# Residue Edits and Their Modelled Effects: A Two-Helix Minibinder on a Streptomyces MarR Family Regulator

The target is a MarR family transcriptional regulator from Streptomyces; the sequence shown may be one domain of it.

Target sequence: MDLTSPPIRTDPLENTVTSRQTRLTEQERRAWQAYVDATTSLQEHLDQQMQHDARMRSVHYGLLIQLSEAPQQRLRMSELARNARISPSRLSHTITRLENRGWVRRETCATDRRGLLAVLTEEGQDVLTRATSVHSAALRQALFGCLSHDQQEALLAIMTTVANGLRR

Starting binder sequence: SEDEEEAEAYREILRINRERLRELQENGGSEEQIDRMLALIFVSQAQFARFLAEAARRRAAAQ

Folding the sequences together gives this model.
Amino acid sequence: MDLTSPPIRTDPLENTVTSRQTRLTEQERRAWQAYVDATTSLQEHLDQQMQHDARMRSVHYGLLIQLSEAPQQRLRMSELARNARISPSRLSHTITRLENRGWVRRETCATDRRGLLAVLTEEGQDVLTRATSVHSAALRQALFGCLSHDQQEALLAIMTTVANGLRR
Amino acid sequence: SEDEEEAEAYREILRINRERLRELQENGGSEEQIDRMLALIFVSQAQFARFLAEAARRRAAAQ
């Protein structure tokens, strides 16, 4: 007796994909939206705090960090451009601005006279230390300042679980 | 495609930086080095996210 059951409506895509559950549940959607909203807002806040308190754009901050981590705090201009995912001409322009502020200088490469190195100066090291302090202080206030200790422990546990699952 | 190659380049940079972070944590890197590396990874993730959003808009516009 089948007249009391509604017909199953199928199309080829729904049959294949629906058997594997393709839509978020309501709980999953709310959590996902909260995650997206929080991480987007945090990124915007940190960018704004770095501009306001350290007078440094994110791209400049990233370049200085790369130089500080490089051997002898210097990198080939070509390598720096590749790492930052910007064109060589845009990098050259950006490095000129950092030179004008005294944070970086160009040098010729001793082993390849056609190559240029970007070198972090002592003033650049000092400004990077200040910028890192600004970034950490902003992060402490914006993310951790509104969380209880238990919430911070839960955040660590949740994110570690997700990360471990993706590695498997 | 050019977008797929660029996305892989972003992933490779992130992979390298995450490995450096692990090395610092395991080999007694200073708190300052660790904080800087975390910040670099965070900035790089934001750059990658912007690239992906723009690539999606380019594909939509081409359709």

Every structure and every binding outcome described here was computed, not measured.

Trial 1. Seemingly, the I13Y + L40F variant's predicted affinity for the target, compared with that of the parent (the best design so far, here the starting binder), is about the same. The parent is kept. On binder helix 1, Ile13 packs against the target's Asn83, whereas Tyr13 makes only light contact with Ser58, Val59, Gly62 and Ala84. On helix 2, Leu40 sits on the target's Gly62 and Ile65, and Phe40 adds Tyr61. The binder also shifts: Glu6, Ala9 and Tyr10 lose the target's Arg85, while Ile16 gains it and Met37 reaches Ile65. Perhaps these losses and gains roughly cancel.

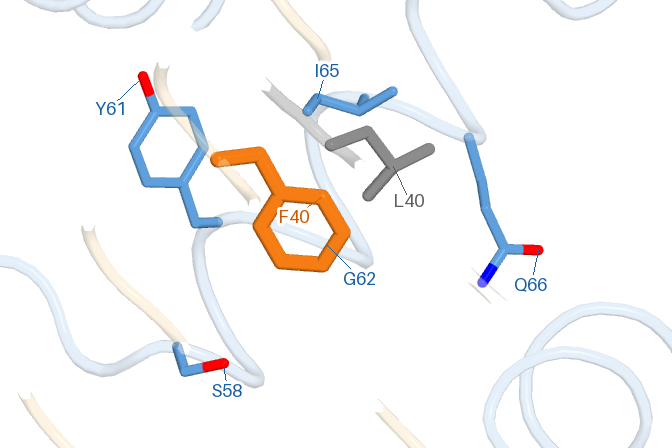
Binder edit L40F beside the target's Ser58, Tyr61, Gly62, Ile65 and Gln66, with the old side chain in gray, the new one in orange and target residues in blue. Here and below, any dashes link polar atoms that lie close in one sampled model; the description keeps to bonds found in a majority of the models.

Trial 2. Adding L40V to the binder is predicted to make binding much weaker, so the parent stays. Leu40, in the middle of helix 2, rests on the target's Gly62 and Ile65; Val40 touches Tyr61 and Ile65 instead. The binder moves as well. Glu6 trades its salt bridge with the target's Arg85 for one with Arg90, Glu12 forms a new salt bridge with Arg85, and Ala9 and Tyr10 lose their packing there. Valine is only slightly smaller than leucine, and these contacts do not account for so large a predicted drop.

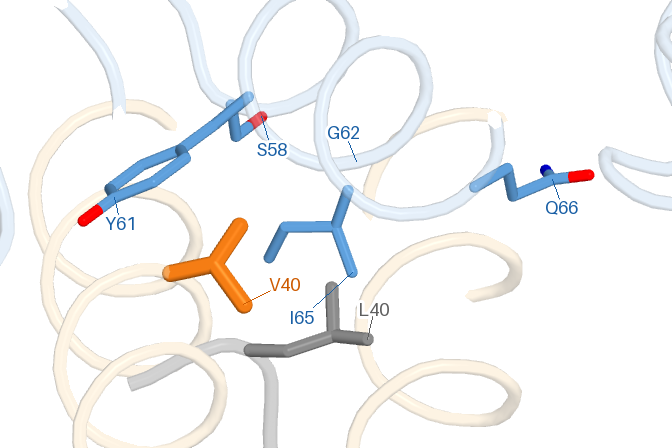
Binder edit L40V beside the target's Ser58, Tyr61, Gly62, Ile65 and Gln66.

Trial 3. After A9Q, the binder is predicted to bind less tightly, and the parent is retained. Ala9 lies on helix 1 against the target's Arg85. Gln9 keeps that packing and adds a hydrogen bond to the same arginine, which on paper looks like a gain. The contacts therefore leave the predicted loss unexplained; an added hydrogen bond is no guarantee of a better interface.

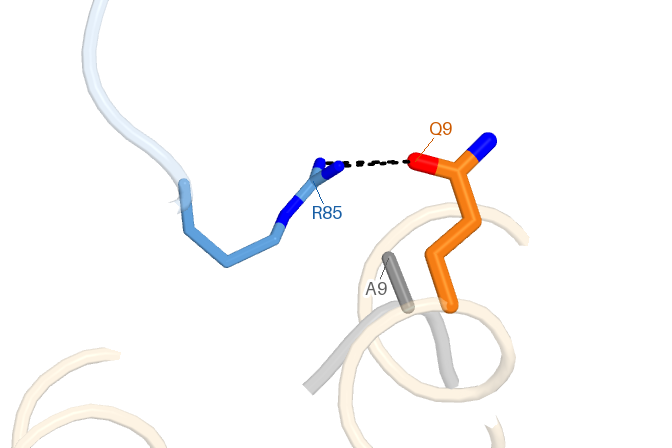
Binder edit A9Q beside the target's Arg85.

Trial 4. Once R18Y + R20F is introduced, the interaction between this binder and the target is predicted to weaken greatly. The parent remains in place. Arg20, on helix 1, forms a salt bridge with the target's Glu69. Phe20 still packs on Glu69 but has no charge to offer it. Residue 18 has no steady target contact as either arginine or tyrosine. Nearby, Gln33 gains a hydrogen bond to Glu69 while Met37 loses its packing there. The missing positive charge opposite Glu69 is a plausible cause, though the two edits were not tested apart.

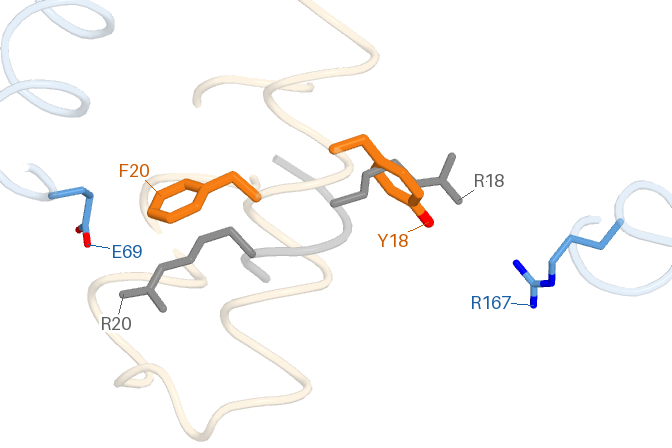
Binder edits R18Y and R20F beside the target's Glu69 and Arg167.

Trial 5. Seemingly, the L40S variant's predicted affinity for the target, compared with that of the parent, is about the same, and the parent is kept. Leu40 packs on the target's Gly62 and Ile65; the small, polar Ser40 touches only Tyr61. The binder shifts again, with Glu12 and Ile16 taking up contact with the target's Arg85 as Glu6, Ala9 and Tyr10 lose it. Serine is smaller than valine yet is predicted to do much better here, so side-chain size alone cannot explain the results at position 40, and neither do the contacts.

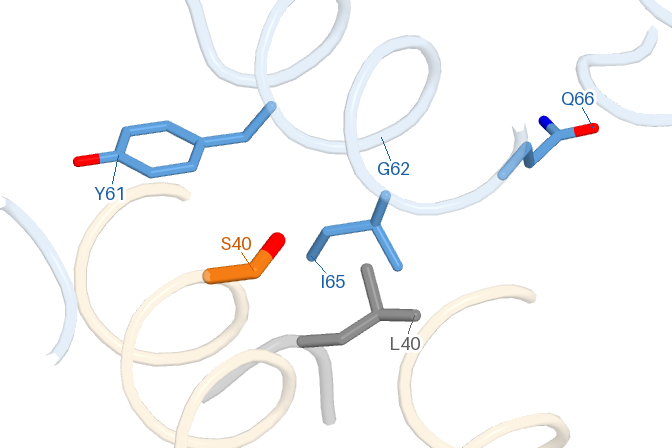
Binder edit L40S beside the target's Tyr61, Gly62, Ile65 and Gln66.

Trial 6. Adding A9K + R36Q to the binder is predicted to make binding tighter, and this variant becomes the new parent. On helix 2, Arg36 packs on the target's Ile65, Leu128 and Thr132 and hydrogen-bonds to Thr129. Gln36 keeps all three packing contacts, and its hydrogen bond goes to Thr132 instead. On helix 1, Lys9 still packs on the target's Arg85 but brings a like charge close to it. Ala39 loses His135. A neutral, polar side chain may suit this mixed surface at position 36, but the pair was tested together and neither edit can claim the gain.

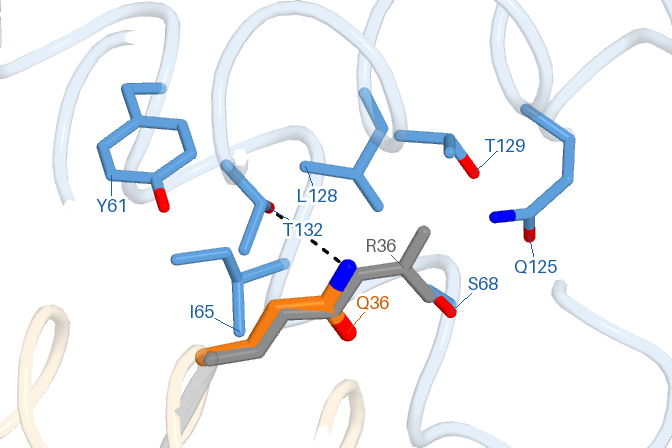
Binder edit R36Q beside the target's Tyr61, Ile65, Ser68, Gln125, Leu128, Thr129 and Thr132.

Trial 7. After L24Q + Q36L, the binder is predicted to bind far less tightly, so the parent stays. Leu24, near the end of helix 1, only grazes the target's Glu69, while Gln24 hydrogen-bonds to it. Leu36 keeps Ile65 and Thr132 but loses Leu128 and the hydrogen bond to Thr132. The binder shifts, and three further contacts disappear: Arg20's salt bridge with Glu69, Glu32's hydrogen bond to Thr129 and Met37's packing on Glu69. Losing polar and charged partners together probably costs more than the new glutamine returns, though the edits are not separated.

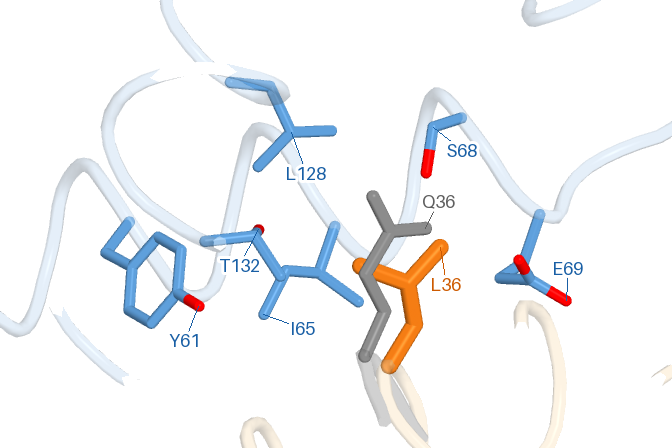
Binder edit Q36L beside the target's Tyr61, Ile65, Ser68, Glu69, Leu128 and Thr132.

Trial 8. Once A39L + F42L is introduced, the interaction between this binder and the target is expected to weaken, and the parent is retained. Both residues are on helix 2. Ala39 packs on the target's Tyr61; Leu39 reaches Met50, Tyr61, Ala131 and His135. Phe42 packs on Gln43 and Leu46, whereas Leu42 makes only slight contact with Leu46 and His135. The binder shifts, and Glu6 and Lys9 both lose Arg85, although Glu12 forms a salt bridge with it. Losing the broad aromatic ring at 42 may matter, but the joint test cannot show which edit does the harm.

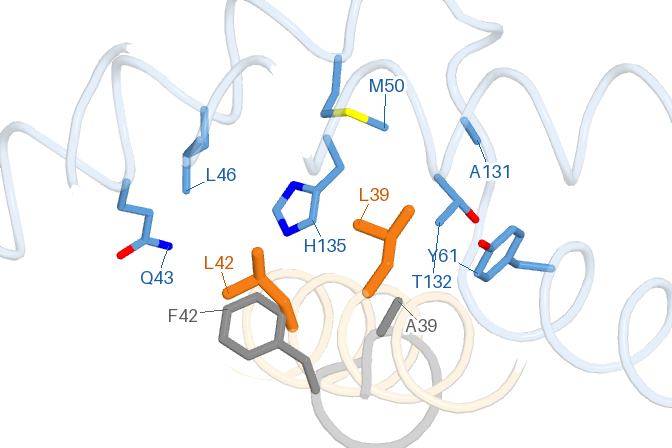
Binder edits A39L and F42L beside the target's Gln43, Leu46, Met50, Tyr61, Ala131, Thr132 and His135.

Trial 9. Seemingly, the I16R + A46G variant's predicted affinity for the target, compared with that of the parent, is higher. It becomes the new parent. Ile16, on helix 1, has no steady target contact, while Arg16 hydrogen-bonds to the target's Asn83. On helix 2, Gly46 brushes Gln43 just as lightly as Ala46 did. Elsewhere, Ala39 regains His135, and the backbone of Phe42 hydrogen-bonds to Gln43. The new polar contact at Asn83 is a reasonable explanation, but glycine's share remains unknown.

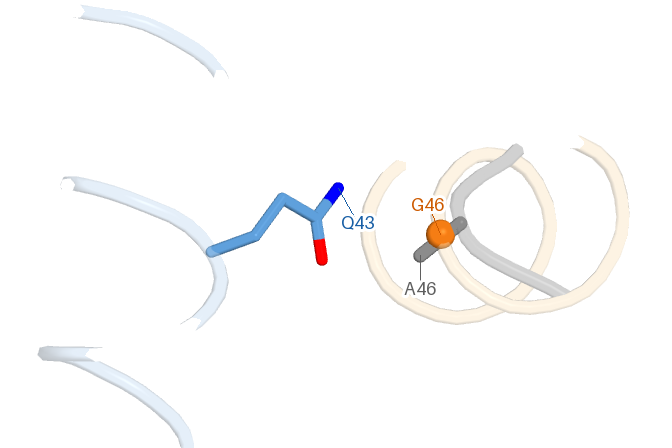
Binder edit A46G beside the target's Gln43.

Trial 10. Adding E6P + K9T to the binder is predicted to make binding much weaker, and the parent is kept. Glu6, near the start of helix 1, forms a salt bridge with the target's Arg85; Pro6 merely grazes that residue. Thr9 packs on both Arg82 and Arg85, where Lys9 packed on Arg85 alone, and Tyr10 loses its packing on Arg85. Removing the negative charge that faces Arg85 probably contributes, though the two edits were made together.

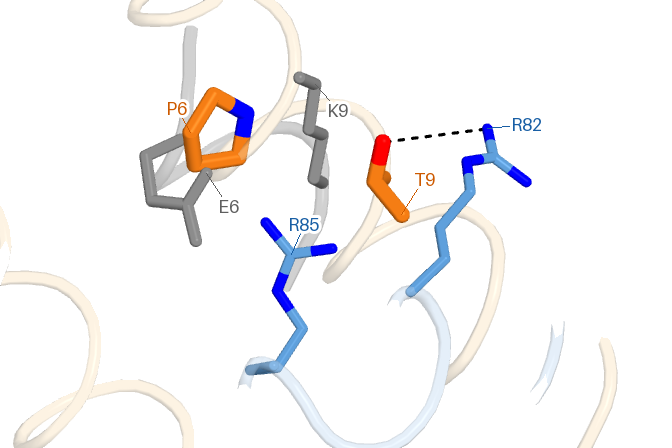
Binder edits E6P and K9T beside the target's Arg82 and Arg85.

Trial 11. After E32A + Q33N, the binder is predicted to bind less tightly, so the parent stays. Glu32, on helix 2, packs on the target's Thr129 and hydrogen-bonds to it; Ala32 has no steady target contact at all. Asn33 touches Glu69 as faintly as Gln33 did. The emptied contact at position 32 is the likelier cause, but the pair does not prove it.

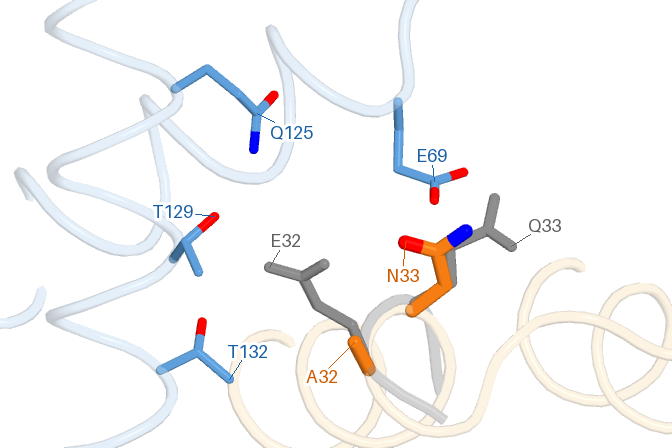
Binder edits E32A and Q33N beside the target's Glu69, Gln125, Thr129 and Thr132.

Trial 12. Once V43I is introduced, the interaction between this binder and the target is predicted to strengthen, and the variant becomes the new parent. Position 43 is on helix 2, where both valine and isoleucine pack on the target's Ser58. The contact partner is unchanged, so the gain may come from isoleucine's slightly larger hydrophobic surface. As a single edit, it carries the predicted improvement alone.

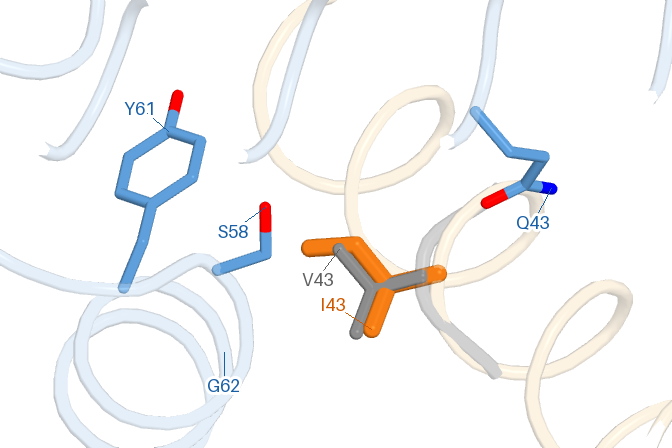
Binder edit V43I beside the target's Gln43, Ser58, Tyr61 and Gly62.

Trial 13. Seemingly, the Y10P + F42T variant's predicted affinity for the target, compared with that of the parent, is far lower. The parent remains in place. Pro10, on helix 1, still packs on the target's Arg85, as Tyr10 does. On helix 2, Phe42 packs on Leu42, Gln43 and Leu46 of the target, and its backbone hydrogen-bonds to Gln43. Thr42 keeps only a light touch on Gln43. The binder's Phe51 gains Arg85. Threonine is too small to replace the ring's hydrophobic contact, a likely part of the loss, although proline may also contribute.

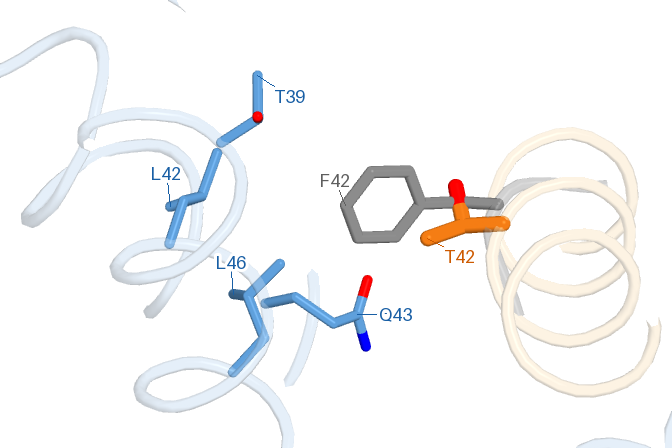
Binder edit F42T beside the target's Thr39, Leu42, Gln43 and Leu46.

Trial 14. Adding Y10F to the binder is predicted to make binding no different, or nearly so, and the parent is retained. Tyr10 and Phe10 both pack on the target's Arg85 from helix 1. The edit removes only a hydroxyl group, which seems dispensable here while the aromatic ring remains.

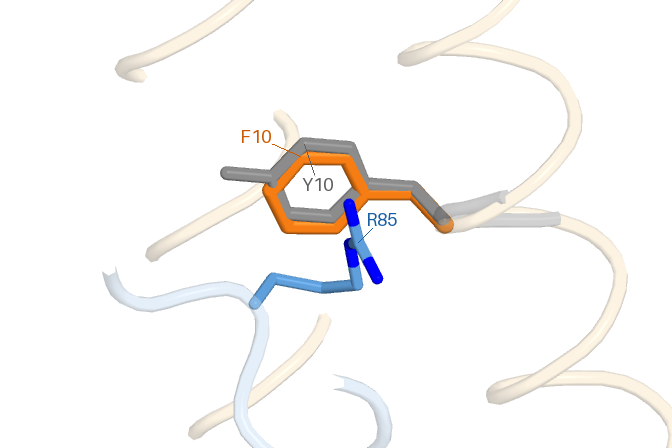
Binder edit Y10F beside the target's Arg85.

Trial 15. After A39Q, the binder is predicted to bind less tightly, so the parent stays. Ala39, on helix 2, packs on the target's Tyr61 and His135. Gln39 keeps both contacts and adds hydrogen bonds to Tyr61, His135 and Ser136, while Ile43 gains Tyr61. The contact list improves as the prediction worsens, so it does not explain the result. One possibility is that a larger side chain is costly to fit here.

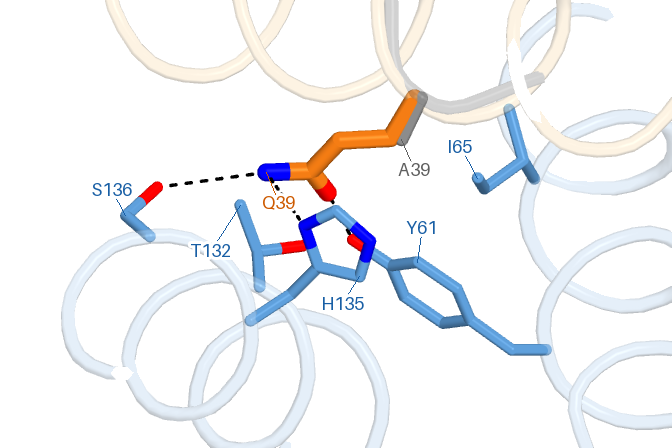
Binder edit A39Q beside the target's Tyr61, Ile65, Thr132, His135 and Ser136.

Trial 16. Once Y10F + E32L is introduced, the interaction between this binder and the target is predicted to persist almost unaltered, and the parent is kept. Phe10 packs on the target's Arg85 as Tyr10 does. On helix 2, Leu32 gives up Glu32's hydrogen bond to Thr129 but packs on Thr132. That hydrophobic contact may make up for the lost polar one.

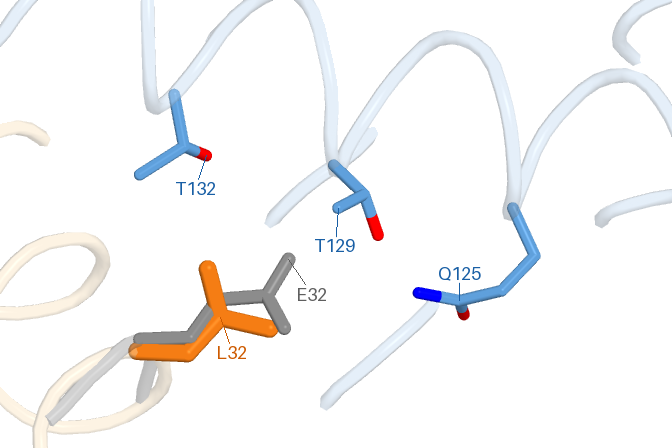
Binder edit E32L beside the target's Gln125, Thr129 and Thr132.

The best design overall is the variant from trial 12, which carries A9K, I16R, R36Q, V43I and A46G. It is predicted to bind far more tightly than the starting binder.

Final binder sequence: SEDEEEAEKYREILRRNRERLRELQENGGSEEQIDQMLALIFISQGQFARFLAEAARRRAAAQ

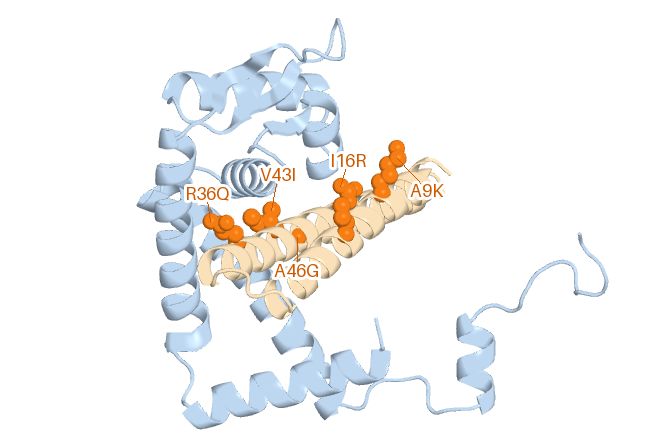
The whole final complex, with the target in pale blue, the binder in pale orange and the side chains that differ from the start as orange spheres.

## What this target wants from a binder

The predictions favor a helix 1 that matches the target's charges. They favor an acid at position 6 facing Arg85 and a base at position 20 facing Glu69, although both were replaced only alongside other edits. Position 10 wants an aromatic ring on Arg85, with or without the hydroxyl. Arginine at 16, reaching Asn83, and lysine at 9 belong to improved pairs, so their separate worth is unproven; glutamine at 9 was predicted to be worse than alanine.

On helix 2, the predictions favor phenylalanine at 42 against Leu42, Gln43 and Leu46, since both smaller replacements accompanied losses. Isoleucine at 43, over Ser58, has the clearest support. Glutamine at 36 appears to suit the mixed surface of Ile65, Leu128 and Thr132 better than leucine, again judging from paired edits. Position 39 is best kept as alanine, and position 32 should keep some contact, polar or hydrophobic. Leucine remains a sound choice at 40: serine is predicted to be about as good, but valine poor, for reasons the contacts do not reveal.

What the predictions advise against is stripping charge from positions 6 and 20, shrinking the ring at 42, or enlarging 39 merely to collect hydrogen bonds.